# Fitting a minibinder to the helices of an Hpt domain

The target, an Hpt domain-containing protein from Alteromonadaceae, poses a problem of mixed chemistry. Its helices offer greasy side chains, such as Met27, Phe31 and Ile64, alongside polar and charged ones, such as Gln34, Thr60 and Lys62. A binder has to cover the first kind without stranding the second away from water. All structures and changes in binding described here come from computation, and none has been measured.

The target sequence: MDEQKPLVDLDFGLSQLGGNAELLNKMLIKFKEQFKDTPAQVTQQLKDGDYDAAKMRIHTAKGITGNLGLRALFDCCKAFDAKLKQRQAAPEILEQFTKLMHDTCLAIDAHSQLVAPGAAADQANHLEEAKPQLIELLSRHEFIDDGLLRDLVGSIDMSDEEKDVLIDLIEQLQYEKAIMMLKH

The starting 68-residue minibinder: NEEMSEEEKRDDLEDRAELIKWLLKILYGYDIDSEKVLKIVEEVMKKNPKNDIEFVKEVIKELKEVNQ

A model of the two together, with the target as the first chain:
């Protein structure tokens, strides 16, 4: 039995993401951003008697931490989830959860400073802002790398046939026509 | 897993569904209904993807079939 589980088990997290270290770092940072205030949220939800909201939040954190290799936090989430299913506030576990979330976020920060962050930021932009980013590149008449083109077009909500036409237009340098297609 | 209780099987399914829902949102911008994601994740688990990335790819394939 391993009682001293790591805050961040990078080997396990990498294995879950097929060895993609840049993606792992992106996901760790996103977890921190979205969940760092969870202890305060759950504390307030329990004060309000809203056990259903607290249970839902902890259950979500449990699923994510277990797969990112945030082992200490996962174990705490598992114990907390079990208590919340029984509608128990479990103040000692909440205190532990608060400490572990803080320490885990610090460990994520320390790890992210050791990794080259530029690629992760570019990846996030491609996935969330693909259409505006592609329009911007086309408007500037910038060369678009083949891998970047496929990533951006693949992220846009349009049919496969429309994607093929769009790629064709861009490869033929018909940028104005491609922009018109994207804006419709 | 035949050794898992029904409660443990449900808990594992829900954990996986929460991860996949989160990955779909942060990687592809999809905001998908929890009931729909649970059903799709249950189906994709039968294919036994080797990691979370392959799991997400299978879920997206299923979503394209359902949404079309």
């Amino acid at each position: 039995m391993d009682e001293q589980k790591p805050l961040v088990d990078l080997d396990f997290g990498l294995s879950q993401l097929g060895g993609n270290a840049e993606l792992l770092n992106k996901m760790l940072i996103k977890f921190k951003e979205q969940f760092k205030d969870t202890p305060a949220q759950v504390t307030q939800q329990l004060k309000d008697g809203d056990y259903d909201a607290a249970k839902m939040r902890i259950h979500t954190a449990k699923g994510i931490t277990g797969n990112l290799g945030l082992r200490a936090l996962f174990d705490c989430c598992k114990a907390f989830d079990a208590k919340l299913k029984q509608r128990q506030a479990a103040p000692e576990i909440l205190e532990q959860f608060t400490k572990l979330m803080h320490d885990t976020c610090l460990a994520i920060d320390a790890h992210s400073q050791l990794v080259a962050p530029g690629a992760a930021a570019d990846q996030a932009n491609h996935l969330e802002e693909a259409k505006p980013q592609l329009i911007e590149l086309l408007s500037r008449h910038e060369f678009i790398d083949d891998g970047l083109l496929r990533d951006l077009v693949g992220s846009i909500d349009m049919s496969d046939e429309e994607k093929d036409v769009l790629i064709d237009l861009i490869e033929q340098l018909q940028y104005e026509k491609a922009i018109m297609m994207l804006k419709h | 897993n035949e050794e898992m209780s029904e409660e443990e099987k449900r808990d594992d399914l829900e954990d996986r569904a929460e991860l996949i829902k989160w990955l779909l949102k942060i990687l592809y911008g999809y905001d998908i209904d929890s009931e729909k994601v649970l059903k799709i994740v249950e189906e994709v688990m039968k294919k036994n993807p080797k990691n979370d990335i392959e799991f997400v790819k299978e879920v997206i394939k299923e979503l394209k079939e359902v949404n079309q």

Each variant is built on the best design so far, the incumbent, and compared with it. Mutations are always in the binder.

## Leucine at 16, valine at 19

Would leucine in place of Arg16, with valine in place of Leu19, hurt binding? Yes, it is predicted to hurt. In the incumbent's first helix, Leu19 packs against the target's Asn67, which Arg16 only grazes. The variant has no reliable pose. Valine may be too short, but either mutation could be responsible.

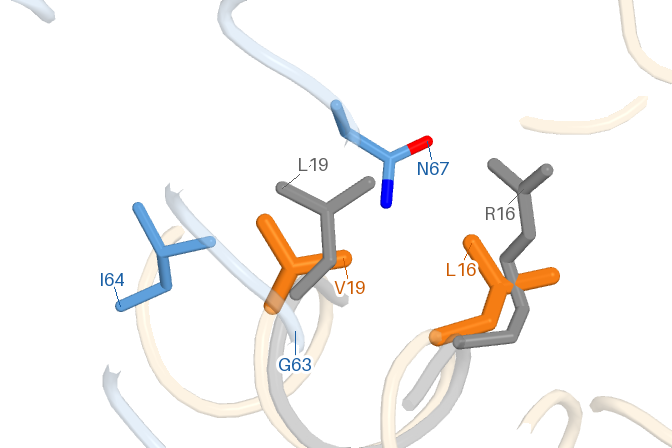
Valine and leucine replace Leu19 and Arg16, overlaid on the earlier pose near target Gly63, Ile64 and Asn67, with old side chains gray, new ones orange and target residues blue. In every panel, a dashed line is a polar contact in that particular model; the discussion ignores those that don't recur across predictions.

## Tyrosine at 14, valine at 23

If the binder carried tyrosine in place of Glu14 and valine in place of Leu23, would binding strengthen? No, it is expected to weaken. The original residues rest on the target's His59 and Met27, respectively. Both contacts may suffer, although the variant's placement is too uncertain to tell.

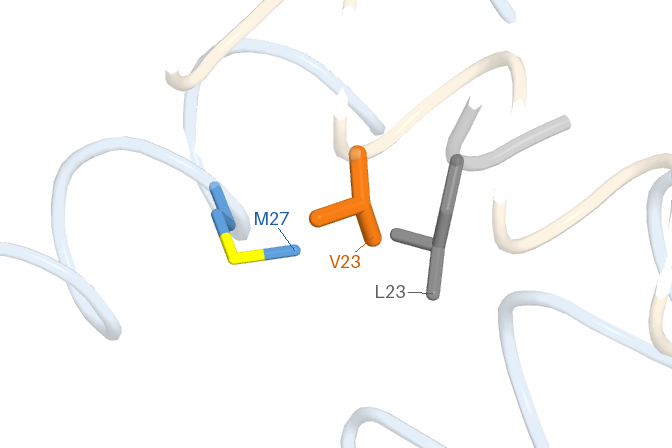
Valine replaces the binder's Leu23 beside target Met27.

## Lysine at 18

Does lysine in place of Glu18 affect binding? It seems to: predicted binding weakens. Glu18 lies against the target's Thr60 and hydrogen-bonds to it, whereas the lysine variant finds no dependable pose. Reversing the charge removes a hydrogen-bond acceptor, which this spot probably wants.

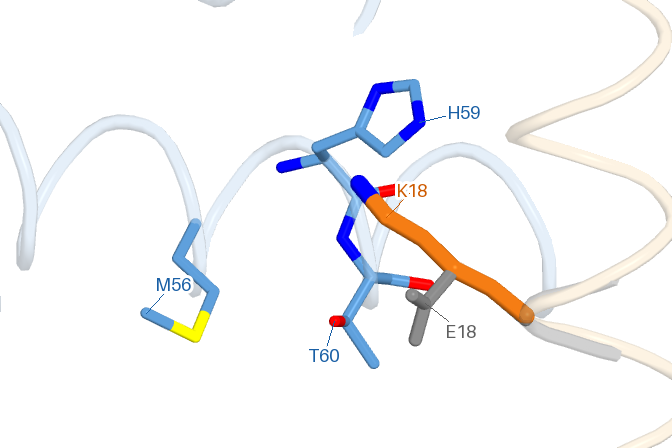
Lysine replaces Glu18, overlaid on the earlier pose near target Met56, His59 and Thr60.

## Tyrosine at 26

Would tyrosine in place of Ile26 hurt binding? No, it likely has no real effect. Isoleucine packs on the target's Met27, while tyrosine reaches Lys30 and Gln34 and hydrogen-bonds to the latter. The binder's Leu23 also loses Met27, so gains and losses may cancel. The incumbent stays.

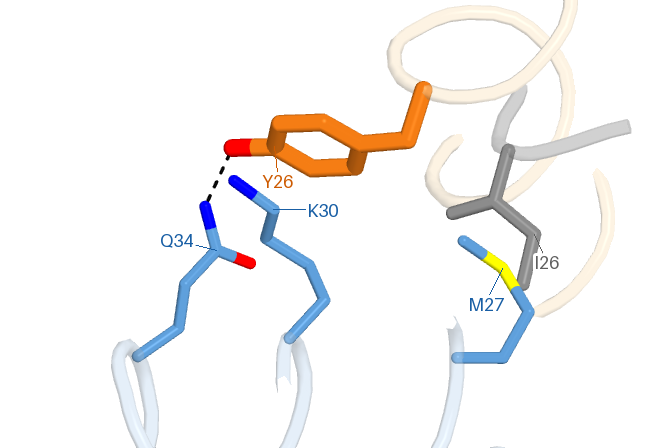
Tyrosine replaces Ile26 near target Met27, Lys30 and Gln34.

## Lysine at 16, leucine at 51

With lysine in place of Arg16 and leucine in place of Asn51, would binding get stronger? Yes, it is predicted to, and both mutations carry forward. Position 16 still only brushes the target, while loop position 51 trades glancing contacts with the target's Ser15 and Gly18 for Leu17 and Asn67, staying near Gln16. Elsewhere, Glu18 gains the target's His59, Asp11 loses its salt bridge to Lys85, and Ile53 leaves Leu17. These small changes do not clearly explain the gain.

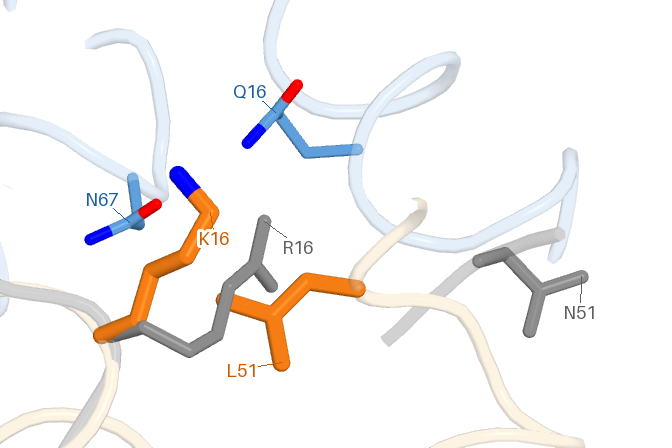
Leucine and lysine replace Asn51 and Arg16 near target Gln16 and Asn67, with the old binder overlaid on the new pose.

## Glutamate at 30, glycine at 51

Do glutamate in place of Tyr30 and glycine in place of Leu51 affect binding? They seem to: modelled binding weakens. Both original loop residues touch the target lightly, Tyr30 at Glu171 and Leu51 at Gln16, Leu17 and Asn67. No trustworthy pose emerges. Glycine might loosen its loop, or the new acid might repel the target's Glu171.

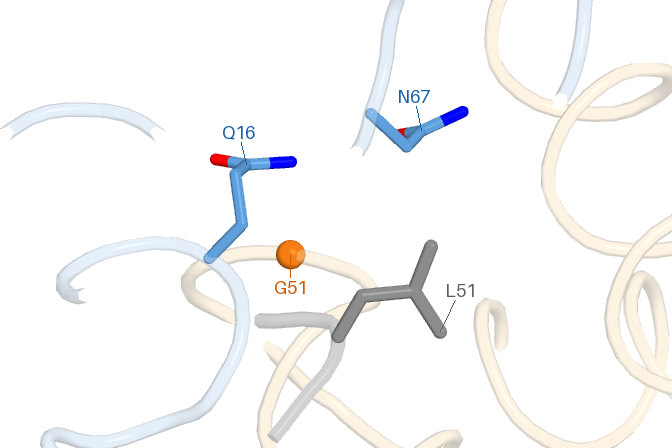
Glycine replaces Leu51, overlaid on the earlier pose near target Gln16 and Asn67.

## Methionine at 23, phenylalanine at 63

Would methionine in place of Leu23, with phenylalanine in place of Leu63, hurt binding? No, it should actually help greatly, and this variant becomes the incumbent. Methionine keeps the contact with the target's Met27 and adds the target's Leu23, plausibly because its long, flexible chain molds to that greasy surface. Position 63, in the third helix, has no steady target contact before or after.

The pose also shifts. The binder's Ile26 and Leu27 settle on Met27 and its Ile53 on the target's Leu23, while contacts with the target's Phe143 and Leu173 disappear. Phe63 could contribute through the binder's fold, so neither mutation earns sole credit.

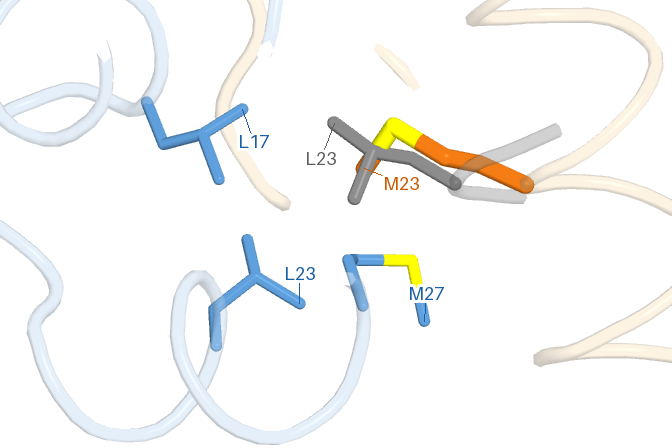
Methionine replaces the binder's Leu23 near target Leu17, Leu23 and Met27.

## Tryptophan at 57

If the binder carried tryptophan in place of Lys57, would binding strengthen? No, it is expected to stay about the same. Lysine makes no lasting target contact, whereas tryptophan reaches from the third helix to the target's His141, Leu173 and Tyr175. Covering this outlying patch apparently adds little, and the mutation is not kept.

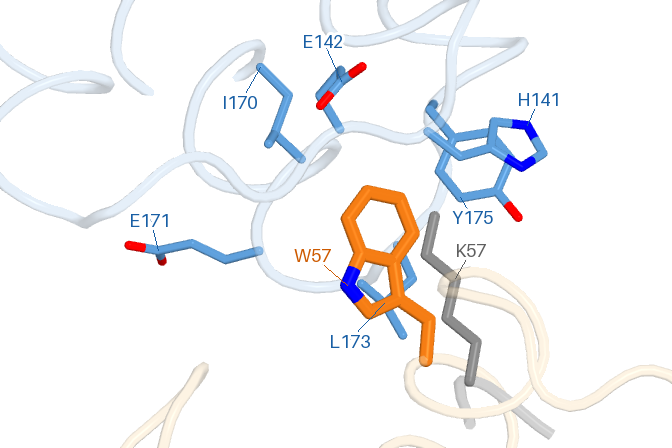
Tryptophan replaces Lys57 near target His141, Leu173 and Tyr175.

## Lysine at 19, glutamate at 30

Do lysine in place of Leu19 and glutamate in place of Tyr30 affect binding? They seem to: predicted binding falls sharply, with no convincing pose. Leu19 sits against the target's Ile64, Asn67 and Leu68, where burying a charge would probably be costly. Tyr30 has no steady target contact here, but Glu30 has now appeared in two weaker variants and cannot be cleared.

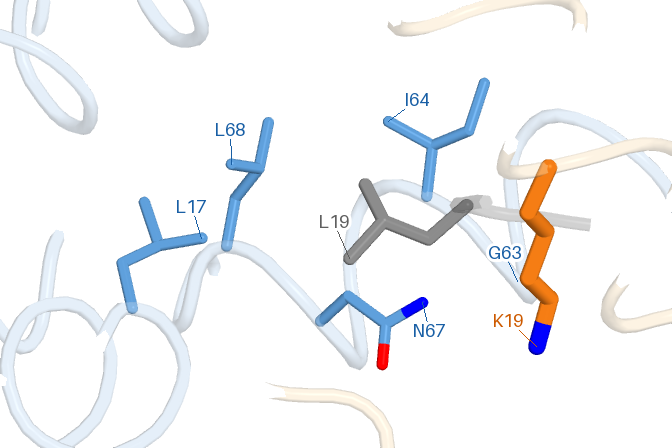
Lysine replaces Leu19 near target Ile64, Asn67 and Leu68.

## Serine at 15

Would serine in place of Asp15 hurt binding? Yes, it is predicted to hurt badly. Asp15 packs on the target's Lys62 and Gly63, forms a salt bridge with Lys62, and hydrogen-bonds through its backbone to Asn67. Serine, shorter and neutral, merely skims these residues. The charge pair probably anchors this part of the helix.

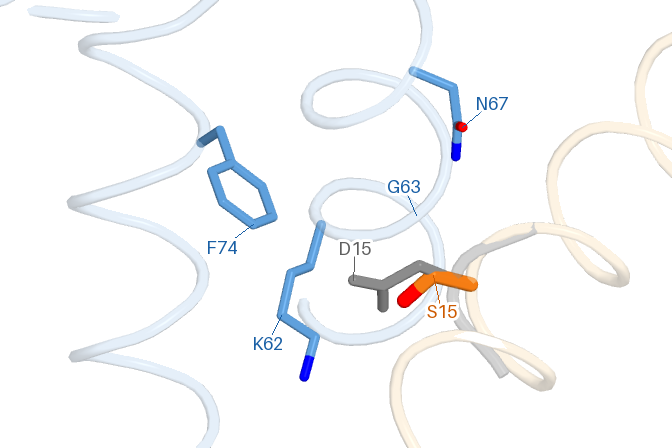
Serine replaces Asp15 near target Lys62, Gly63 and Asn67.

## Aspartate at 22

With aspartate in place of Trp22, would binding get stronger? No, it is expected to become far weaker. Trp22 nestles among the target's Met27, Lys30, Phe31, Phe35 and Ile64 and hydrogen-bonds to Gln34. The variant cannot be placed with confidence. A small acid would presumably leave this largely nonpolar pocket unfilled while giving up its own contact with water.

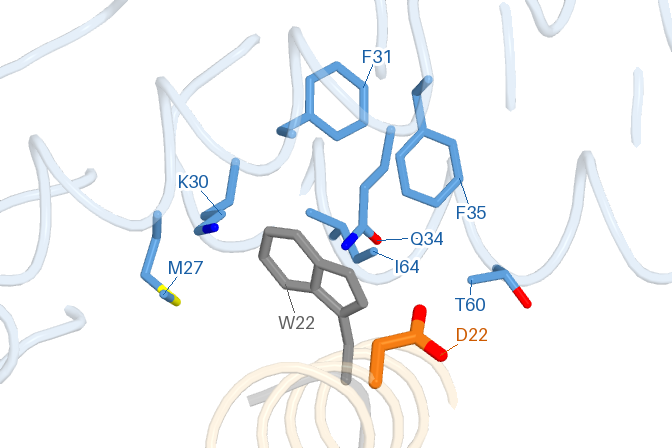
Aspartate replaces Trp22, overlaid on the earlier pose near target Met27, Phe31, Gln34 and Ile64.

## Phenylalanine at 22

Does phenylalanine in place of Trp22 affect binding? It seems to: predicted binding improves, making this the new incumbent. Phenylalanine keeps the same packing partners but gives up the hydrogen bond to the target's Gln34. The binder's Glu18 now also meets the target's Gly63, and its Leu27 meets the target's Leu23. The smaller ring may let the helix seat more snugly.

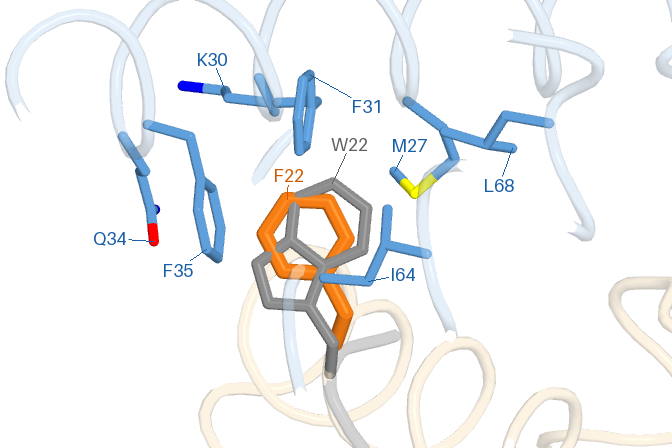
Phenylalanine replaces Trp22 among target Met27, Lys30, Phe31, Phe35 and Ile64.

## Serine at 52

Would serine in place of Asp52 hurt binding? Yes, it is predicted to. Asp52 only grazes the target's Leu17 and Leu23, and serine makes no steady contact. More tellingly, the binder's nearby Lys50 loses its hydrogen bond to the backbone of the target's Ser15 and its packing on Gly18. Aspartate may therefore matter by holding the loop in shape.

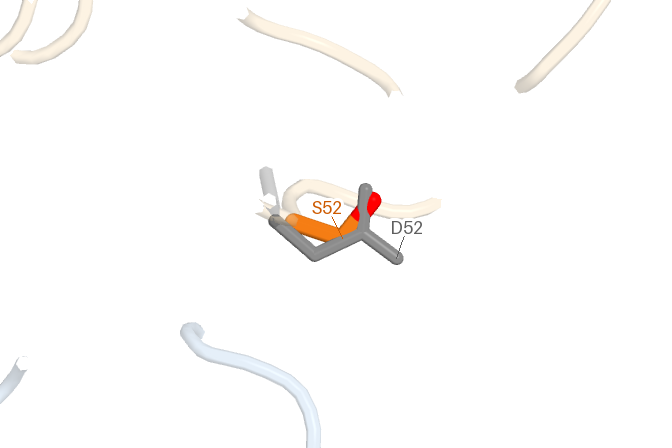
Serine replaces Asp52, with the old binder overlaid on the new pose and no target residue close enough to draw.

## Tyrosine at 27, lysine at 52

If the binder carried tyrosine in place of Leu27 and lysine in place of Asp52, would binding strengthen? No, it is expected to weaken greatly. Position 27 keeps the target's Leu23 but exchanges Met27 for Lys26 and Phe143, and Lys52 has no steady contact. The pose shifts, Lys50 again lets go, and Leu51 loses its backbone hydrogen bond to the target's Gln16. A bulky ring and a disturbed loop could both contribute.

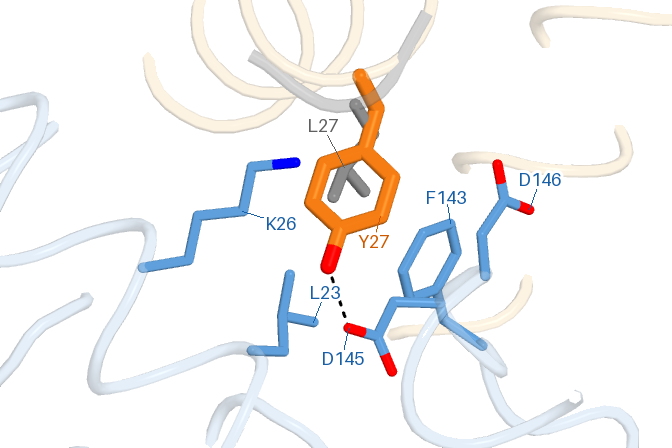
Tyrosine replaces Leu27 near target Leu23, Lys26 and Phe143, with the old binder overlaid on the new pose.

## Serine at 52, leucine at 53

Do serine in place of Asp52 and leucine in place of Ile53 affect binding? They seem to: modelled binding weakens. Leucine keeps isoleucine's contact with the target's Leu23 and adds Phe143. However, Ser52 again sits clear of the target, Lys50 loses its hold, and Leu51 leaves the target's Asn67. Serine alone already lowers predicted binding, so leucine need not be harmful, but it offers no rescue.

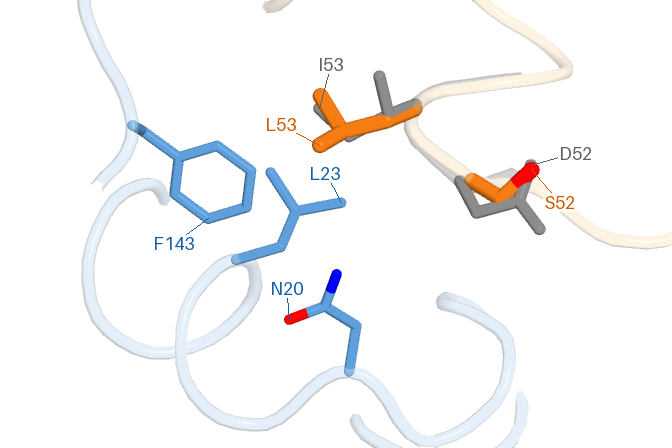
Leucine and serine replace Ile53 and Asp52 near target Asn20, Leu23 and Phe143, with the old binder overlaid on the new pose.

## Phenylalanine at 19, alanine at 57

Would phenylalanine in place of Leu19, with alanine in place of Lys57, hurt binding? Yes, it is predicted to hurt. The ring retains the target's Asn67 and Leu68 and adds Leu17 and Ile64, while position 57 has no steady contact either way. Yet Glu18 leaves the target's Gly63, and Lys50 leaves Ser15 and Gly18. The extra bulk may displace its neighbors, though alanine's share is unknown.

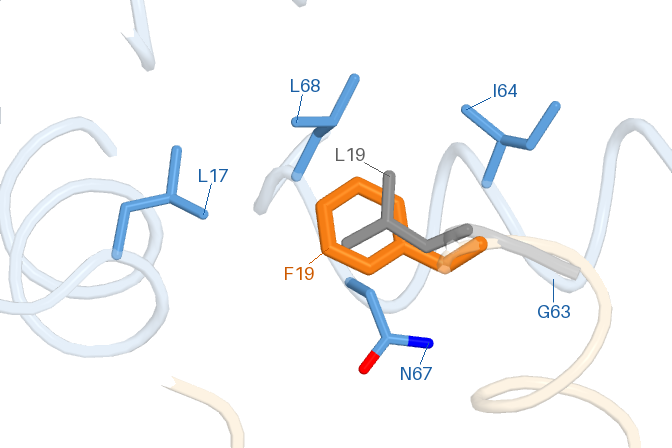
Phenylalanine replaces Leu19 near target Leu17, Ile64, Asn67 and Leu68.

## Leucine at 18, tyrosine at 22

With leucine in place of Glu18 and tyrosine in place of Phe22, would binding get stronger? No, it is expected to drop steeply. Leucine still touches the target's His59 and Gly63 but abandons Thr60 and its hydrogen bond. Tyrosine hydrogen-bonds to the target's Gln34 and the backbone of Lys30, yet no longer packs on Lys30 or Phe31. The new bonds evidently fail to repay the losses, which could stem from either mutation.

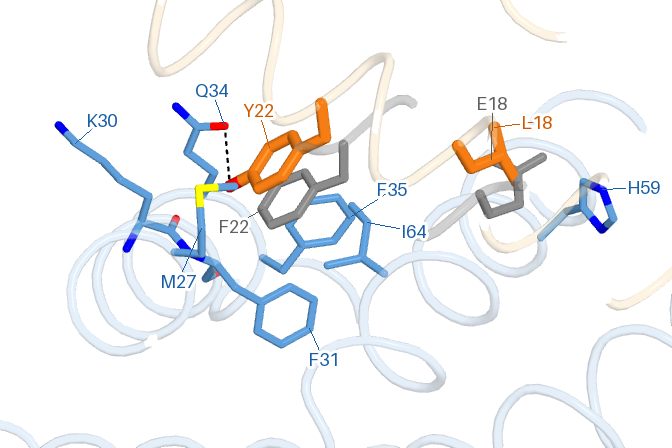
Tyrosine and leucine replace Phe22 and Glu18 near target Phe31, Gln34 and His59.

## What this target wants

The best design carries Lys16, Phe22, Met23, Leu51 and Phe63. It is predicted to bind far better than the start, with a confidently modelled interface.

Its sequence: NEEMSEEEKRDDLEDKAELIKFMLKILYGYDIDSEKVLKIVEEVMKKNPKLDIEFVKEVIKEFKEVNQ

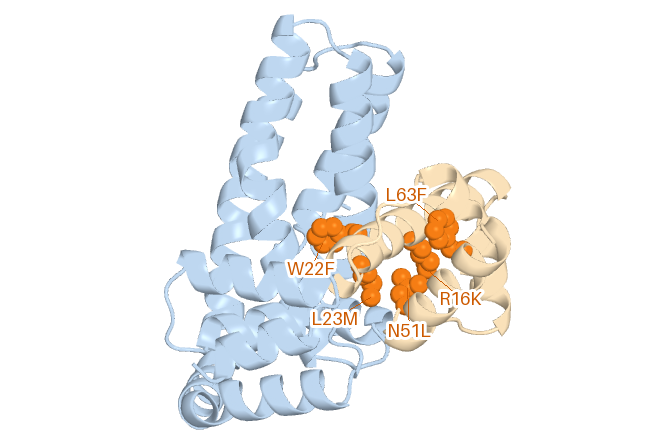
The final complex, with the target pale blue, the binder pale orange and side chains that differ from the start as orange spheres.

The predictions favor a first helix with an acidic stretch followed by a greasy one. The binder's Asp11 and Asp15 pair with the target's Lys62, and its Glu18 hydrogen-bonds to Thr60. Position 22 does best with phenylalanine in the pocket around the target's Phe31, and position 19 with leucine against Asn67 and Leu68. The binder's Met23, Ile26, Leu27 and Ile53 supply nonpolar cover for the target's Leu23 and Met27, though Met23 is tested only alongside Phe63. In the binder's loop, Lys50 and Leu51 hydrogen-bond to the target's backbone at Ser15 and Gln16, apparently supported by Asp52.

The predictions argue against removing the acids at 15, 18 or 52, and against putting charge into the greasy core. They also discourage adding bulk or hydrogen bonds for their own sake, since a new contact here often comes at the expense of an existing one.